A tyrosine on a β-strand, with small hydrophobic residues and several acidic side chains for neighbors, marks the binding site on this archaeal DUF2283 domain-containing protein. The binder is a nanobody, and both chains are numbered sequentially, without an antibody numbering scheme. All structures and outcomes here are computed rather than measured, so they may be mistaken.

Target sequence: MKIEYDSDVDAAYIYLDESPQARAEKTIELNENIIVDFDKNGKLIGIEILSASKVLRDKSTLSTKAISA

Starting nanobody: EVQLVESGGGLVRAGGSLRLSCAASLRSAIWRLDAMGWFRQDPGKEREFVAAIDWDDGSTSYPDSVKGRFTISKDNARNAVYLQMNNLKPEDTAVYYCAVVLKARRKDKYKDYWGQGTQVTVSS

Predicted complex (target, then binder):
């Protein structure tokens, strides 16, 4: 599991499928700050978090050393 | 962050042709390529727009000074753009800069990155 964070837009992306071939087929907005990507087979491939510094409880998840699972 | 790799510049005689290439390396789910293109600049002068291509629909744009002589094209698989420059004139001599425009996936925010530049020299 890999986390990308961009401070310019304060957005984080959690990669649940890290393969370069991962492609979102369907995207669902859970709310204004949480967007979920699924592939063509319905598998969860990633989660985008807007306003990430305000939405995430612990800012340590936004580290550039984010843990890859 | 984006890295741009430019190539294809050089010296050519008037009436000749050159093909510029620029490849963008971008691995982000937050940002996507919105457009790529070229600008050119002589020392001491303002930077001039040369060509752009929209990354979604492939629509192209050129100023009158190069229209009909220059053609921009893209390769989506390589995140690369190409500028075919035909019937080159001495006034086309400049440093040509590749530019890429990124758009945030979920916000109306844009940022741009510029290459190092490649020299194109057109001799009489």
């Amino acid at each position: 599991m890999k986390i990308e964070y961009d401070s310019d837009v304060d957005a984080a992306y959690i990669y649940l499928d890290e393969s370069p071939q991962a492609r979102a087929e369907k995207t669902i907005e859970l709310n204004e700050n949480i967007i979920v990507d699924f592939d063509k087979n319905g598998k969860l491939i990633g989660i985008e978090i807007l306003s990430a510094s305000k939405v995430l409880r612990d800012k340590s998840t936004l580290s550039t050393k984010a843990i890859s699972a | 962050e984006v890295q741009l790799v430019e190539s294809g510049g050089g010296l050519v005689r008037a009436g000749g042709s050159l093909r510029l290439s620029c490849a963008a390396s971008l691995r982000s789910a937050i940002w996507r390529l919105d457009a790529m293109g070229w600008f050119r600049q002589d020392p001491g002068k303002e930077r001039e727009f040369v060509a752009a291509i929209d990354w979604d629909d492939g629509s192209t744009s050129y100023p009158d000074s190069v229209k009909g002589r220059f053609t921009i094209s893209k390769d989506n698989a390589r995140n690369a753009v190409y500028l075919q420059m035909n019937n080159l004139k001495p006034e086309d001599t400049a440093v040509y800069y590749c530019a890429v425009v990124l758009k945030a996936r979920r916000k109306d925010k844009y940022k741009d990155y510029w290459g190092q530049g490649t020299q194109v020299t057109v001799s009489s």

The nanobody's CDR1 loop lies against that tyrosine, target Tyr13, while CDR3 offers arginines and lysines to the surrounding acids. Each variant is built on the baseline, the best design so far, and is compared with it.

## Smaller and polar at position 30

In CDR1, Ser28 hydrogen-bonds to target Glu4, and Ile30 rests on target Glu4, Tyr5, Asp6, Ala11, Ala12 and Tyr13. What happens with S28T and I30S together?

The pair is computed to be unfavorable, and no reliable pose emerges. Serine probably gives up nonpolar packing, though the threonine may share the blame.

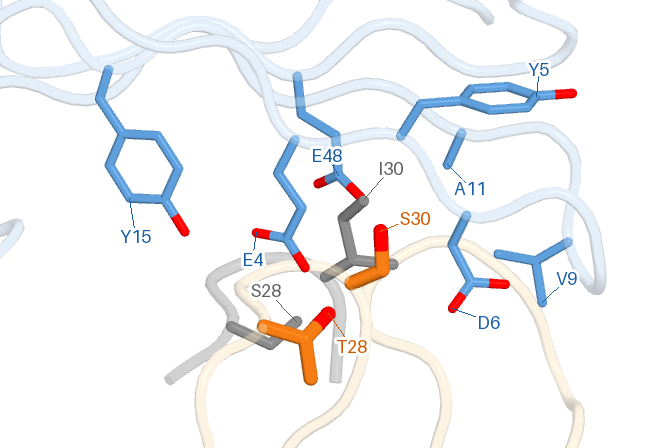
S28T and I30S overlaid on the earlier pose, with old side chains gray, new ones orange and target residues, including Glu4, Asp6 and Ala11, blue. Here and below, any dashes link polar atoms that lie close in one sampled model; a bond that most other predictions lack is treated as absent in the text.

## An isomer of isoleucine

Suppose binder Ile30 keeps its size and only moves its branch. Do the target strands beneath it notice I30L?

The modelled interface holds about level, and the baseline stays. Leucine keeps much of the packing, trading target Tyr5 and Asp6 for Glu48, so similar nonpolar bulk seems adequate in this setting.

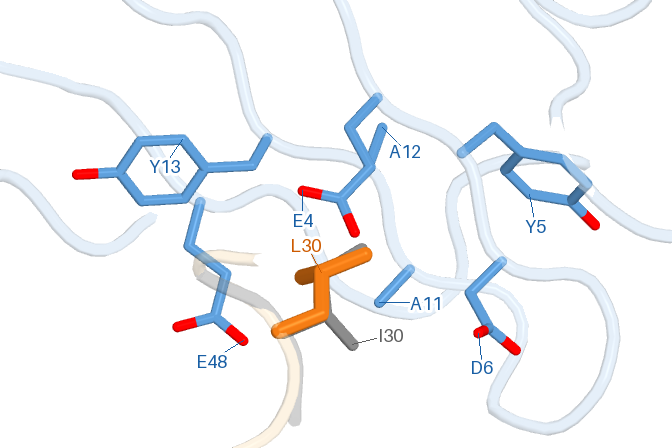
I30L among target Glu4, Ala11, Tyr13 and Glu48.

## A charge at position 30

Binder Ile30 touches the target acids Glu4 and Asp6. How does a positive charge, I30R, fare there?

It is predicted to destabilize the complex, leaving no dependable pose. This spot likely values compact packing over charge pairing.

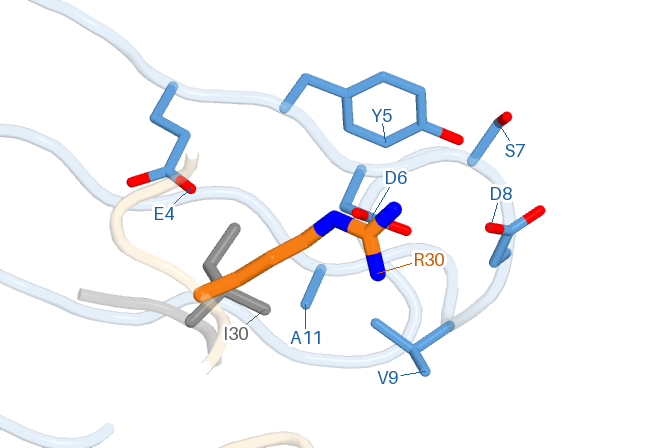
I30R overlaid on the earlier pose, near target Glu4, Asp6 and Asp8.

## Rings at 28 and 29

Binder Ser28 bonds to target Glu4, while binder Ala29 makes backbone hydrogen bonds with target Glu4 and Tyr15 and leans on Tyr13 and Tyr15. What do S28Y and A29F do?

The computed effect is roughly neutral, and neither mutation is kept. The pose shifts, and both rings merely graze the target. Binder Lys111 loses its salt bridge to target Asp6, but binder Asn79 bonds to target Arg23, so gains may offset losses.

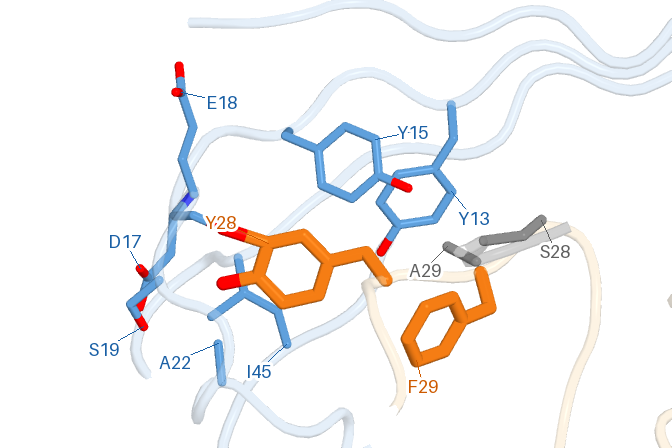
S28Y and A29F near target Tyr13, Tyr15 and Ile45.

## Tyrosine at 111

In CDR3, Lys111 forms salt bridges with target Asp6 and Asp8. What follows from K111Y?

The modelled interface deteriorates, and the nanobody cannot be placed with confidence. Tyrosine can donate a hydrogen bond, but these acids probably need the positive charge.

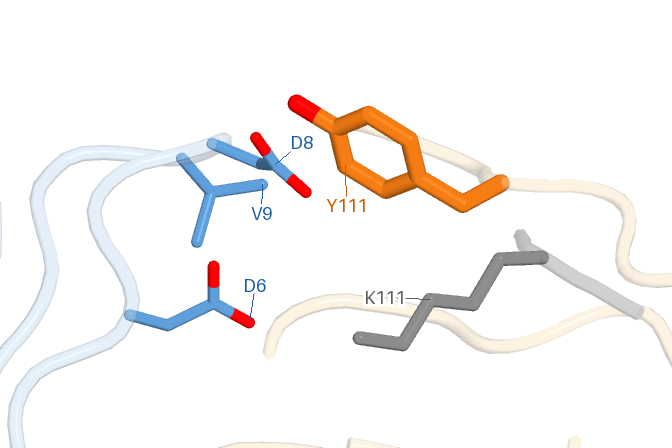
K111Y beside target Asp6, Asp8 and Val9.

## A branch and a phenol

Binder Ala29 lies against target Tyr13 and Tyr15, and binder Trp31 hydrogen-bonds to target Asp6 while covering Val9. What should we expect of A29I with W31Y?

Together they are computed to be unfavorable, with no trustworthy pose. A branch close to the backbone might disturb the hydrogen bonds at position 29, but this variant cannot separate the mutations.

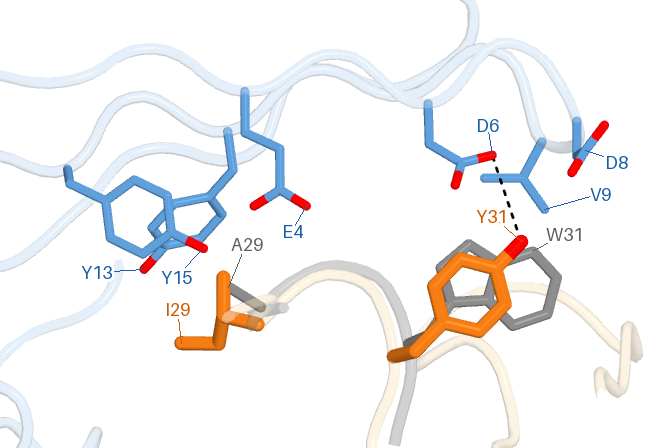
A29I and W31Y with target Asp6, Val9, Tyr13 and Tyr15.

## Acids in CDR1

Take the same binder pair, Ala29 by the target tyrosines and Trp31 by target Asp6. What if they become acids, through A29E and W31D?

The mutations are predicted to destabilize the complex. There is no firm pose to inspect, but repulsion from an already acidic surface is a plausible cause.

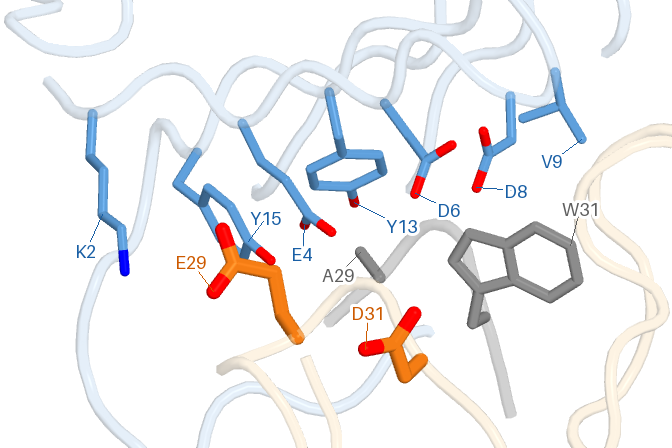
A29E and W31D overlaid on the earlier pose, near target Glu4, Asp6 and Asp8.

## Histidine at 106

Arg106 in CDR3 forms a salt bridge with target Glu29 and lies across target Ile35 and Leu50. Which way does R106H move things?

The modelled interface improves, and this variant becomes the baseline. Histidine gives up the salt bridge, keeps both hydrophobic contacts and touches target Glu48. A compact ring may fit this patch better than a long, flexible chain.

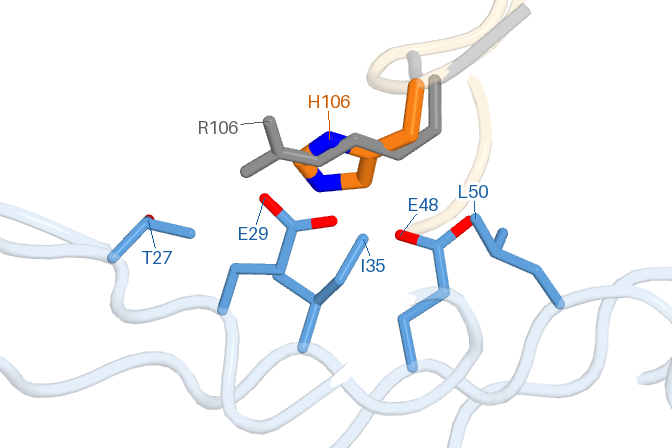
R106H beside target Glu29, Ile35, Glu48 and Leu50.

## Leucine with tryptophan

Binder His106 now sits on target Ile35, Glu48 and Leu50, with binder Ile30 still over target Ala11 to Tyr13. What comes of I30L with H106W?

The combination is computed to be unfavorable. Tryptophan adds contact with target Thr27 and a hydrogen bond to Glu48, while leucine exchanges target Ala12 for Glu48. These contacts do not readily explain the decline.

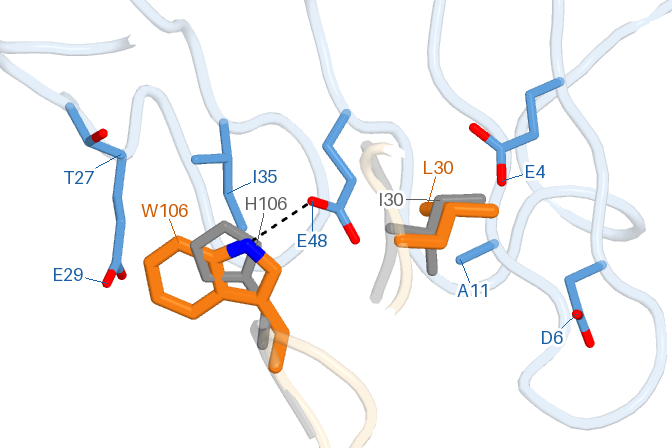
I30L and H106W with target Ala11, Thr27, Ile35 and Glu48.

## Proline in CDR1

Binder Ala29 has backbone hydrogen bonds with target Glu4 and Tyr15. How does the loop respond to stiffening by A29P?

The modelled interface deteriorates. Proline still touches both target tyrosines, but the backbone bonds vanish, as does the bond from binder Ser28 to target Glu4. Proline's missing amide hydrogen and restricted geometry are the likely causes.

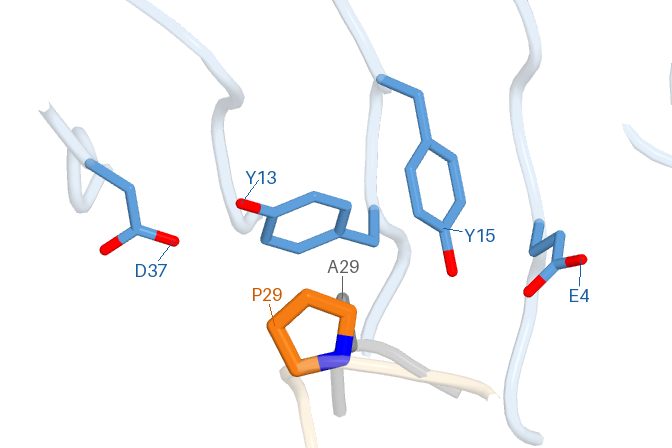
A29P near target Glu4, Tyr13 and Tyr15.

## Phenylalanine and lysine

Binder Ile30 covers target Ala11 and Ala12, and Arg105 in CDR3 forms salt bridges with target Asp37 and Glu48. What if I30F and R105K preserve hydrophobicity and charge but alter shape?

They are predicted to destabilize the complex severely, and no reliable pose remains. The ring may be too bulky, or lysine may span the acids less well than arginine's forked tip.

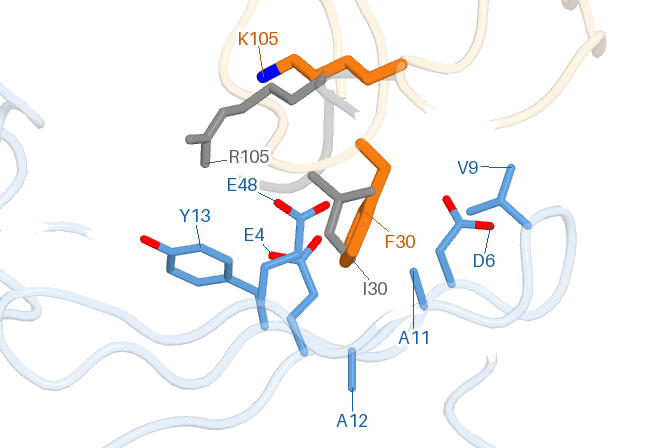
I30F and R105K with target Ala11, Ala12, Tyr13 and Glu48.

## A leucine in each loop

Binder Ser28 bonds to target Glu4, and binder His106 meets target Ile35 and Leu50. How do the greasier S28L and H106L compare?

This variant is computed to be unfavorable. The pose shifts: binder Leu28 finds no lasting partner, binder Leu106 moves to target Val9, and binder Ala29 loses its backbone bonds. Either mutation could be pulling CDR1 out of alignment.

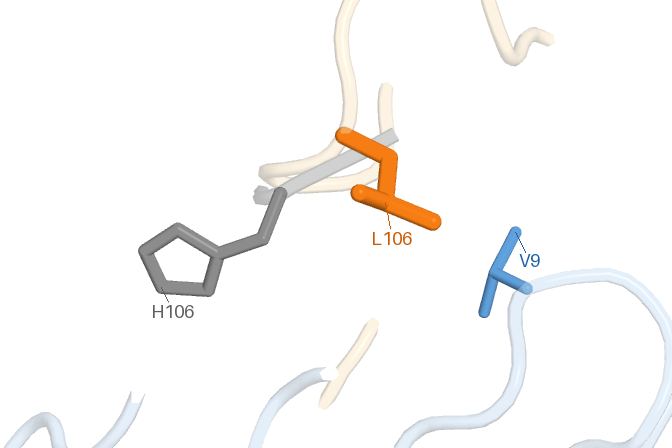
H106L near target Val9, with the old binder overlaid on the new pose.

## Hydrophobes at 104 and 105

Binder Ala104 only brushes target Val9, while its neighbor Arg105 pairs with target Asp37 and Glu48. Where do A104F and R105L lead?

The modelled interface deteriorates sharply, with no credible pose. Leucine cannot form salt bridges, which probably matters, although crowding by phenylalanine may contribute.

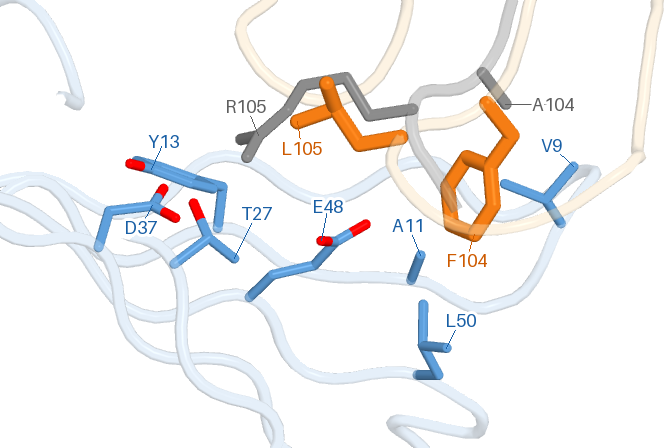
A104F and R105L with target Val9, Asp37 and Glu48.

## Leucines at 30 and 104

Now leave binder Arg105 alone. With binder Ile30 on the target strands and Ala104 just reaching target Val9, what do I30L and A104L bring?

The prediction is a destabilized complex with an uncertain pose. Position 104 may have little room, but the mutation at 30 could also be responsible.

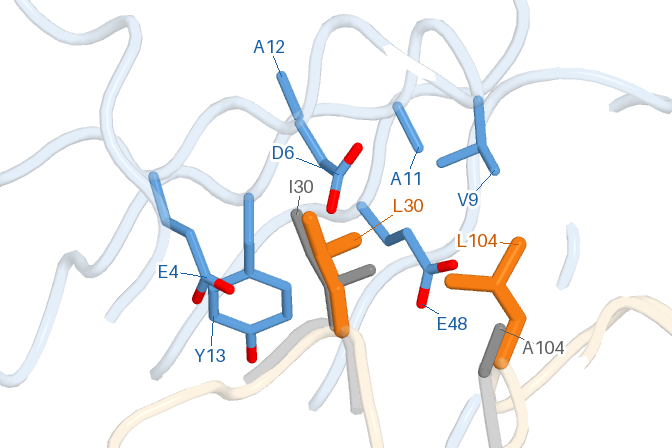
I30L and A104L near target Val9, Ala11 and Tyr13.

## Tyrosine at 30

Binder Ile30 touches both acids and a ring in target Glu4, Asp6 and Tyr13. How does I30Y, offering a hydroxyl and a ring, suit them?

It is computed to be strongly unfavorable, and no convincing pose is found. As a lone mutation, it suggests that this spot cannot accommodate an aromatic ring, consistent with the I30F variant.

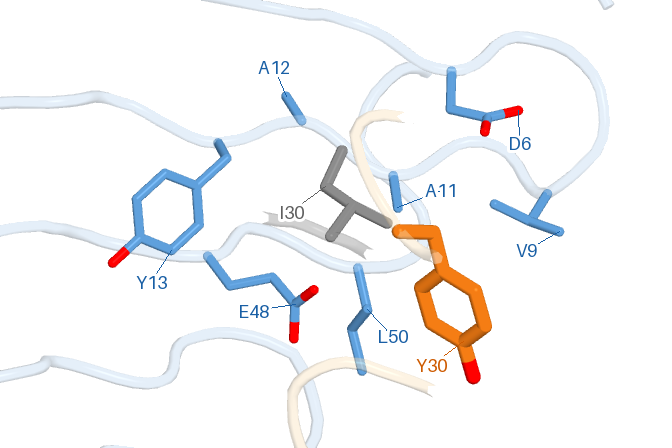
I30Y among target Asp6, Ala11, Ala12 and Tyr13.

## Arginine and tyrosine in CDR1

Return to binder Ala29, against target Tyr13 and Tyr15, and binder Trp31, against target Asp6 and Val9. What about A29R with W31Y?

The pair is predicted to stabilize the complex, and both mutations join the baseline. Binder Arg29 keeps alanine's contacts and adds hydrogen bonds to the backbone of target Asp17, Ser19 and Ile45. Binder Tyr31 retains the bond to target Asp6. Arginine's reach is an appealing explanation, though neither mutation is tested alone.

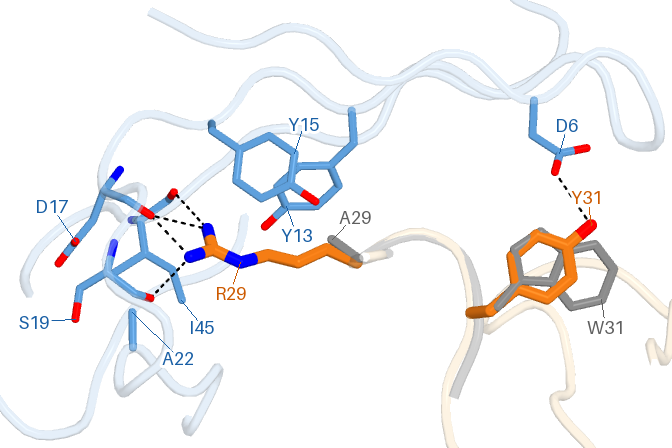
A29R and W31Y with target Asp6, Tyr15, Asp17, Ser19 and Ile45.

## Leucine between new neighbors

Binder Ile30, now flanked by Arg29 and Tyr31, still covers target Glu4 to Asp6 and Ala11 to Tyr13. What does I30L do here?

This time the modelled interface deteriorates. Leucine again loses target Tyr5 and Ala12, and binder Arg29 loses its backbone bond with target Glu4. The cost of moving the branch apparently depends on the surrounding residues.

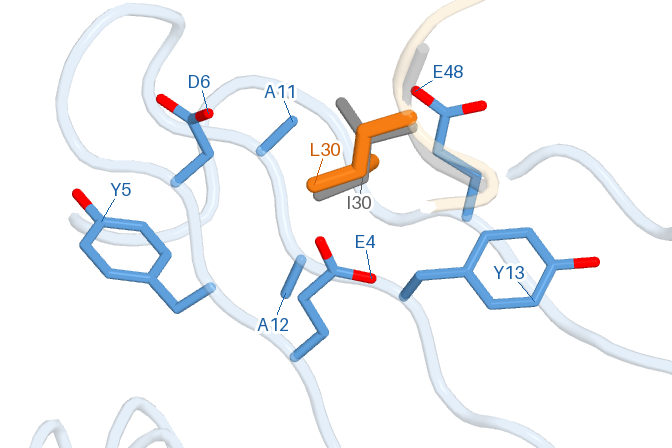
I30L among target Glu4, Tyr5, Ala12 and Tyr13.

## Methionine and tyrosine

Arg27 in CDR1 skims target Lys2, Glu4 and Tyr15, while Lys109 in CDR3 rests on target Asp8 and Val9. What happens when R27M and K109Y remove both charges?

The change is computed to be favorable, and both mutations are kept. Methionine only grazes target Glu4, and tyrosine has the same partners as lysine. The ring may cover them more snugly, but the contacts leave the gain unexplained.

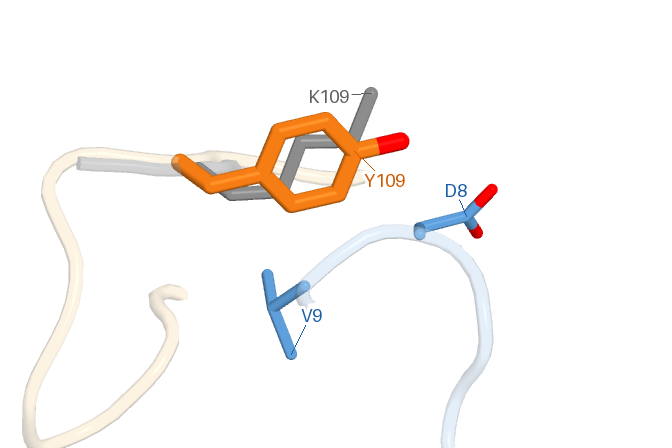
K109Y beside target Asp8 and Val9.

## What the target asks of a binder

The best design overall carries R27M, A29R, W31Y, R106H and K109Y. It is computed to be far more favorable than the start, with moderate confidence in its modelled interface.

Final nanobody: EVQLVESGGGLVRAGGSLRLSCAASLMSRIYRLDAMGWFRQDPGKEREFVAAIDWDDGSTSYPDSVKGRFTISKDNARNAVYLQMNNLKPEDTAVYYCAVVLKARHKDYYKDYWGQGTQVTVSS

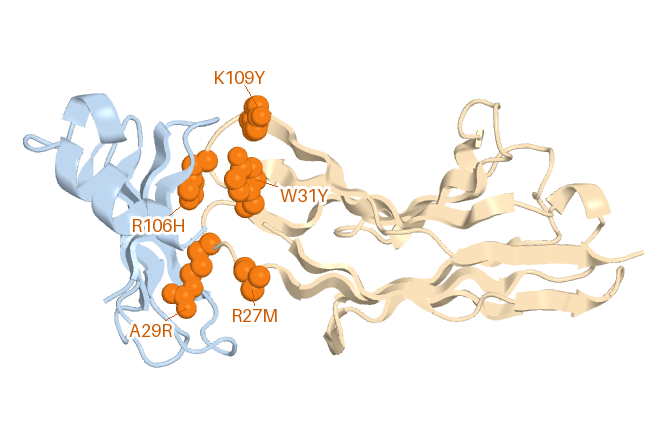
The final complex, with the target pale blue, the binder pale orange and side chains that differ from the start as orange spheres.

The predictions favor a CDR1 built around Ile30, whose branched, nonpolar side chain lies across the target strands. Beside it, binder Ser28 bonds to target Glu4, binder Arg29 combines backbone pairing with a long hydrogen-bonding reach, and binder Tyr31 bonds to target Asp6.

In CDR3, they favor positive charge where it meets paired acids: Arg105 at target Asp37 and Glu48, and Lys111 at target Asp6 and Asp8. Rings appear to suit the hydrophobic patches, with binder His106 on target Ile35 and Leu50 and binder Tyr109 on target Val9.

The predictions argue against arginine or an aromatic ring at binder position 30, where even leucine is at best neutral, and against proline at 29 or tyrosine at 111. On the less direct evidence of paired mutations, they also discourage acids in CDR1, bulk at 104 and replacing Arg105.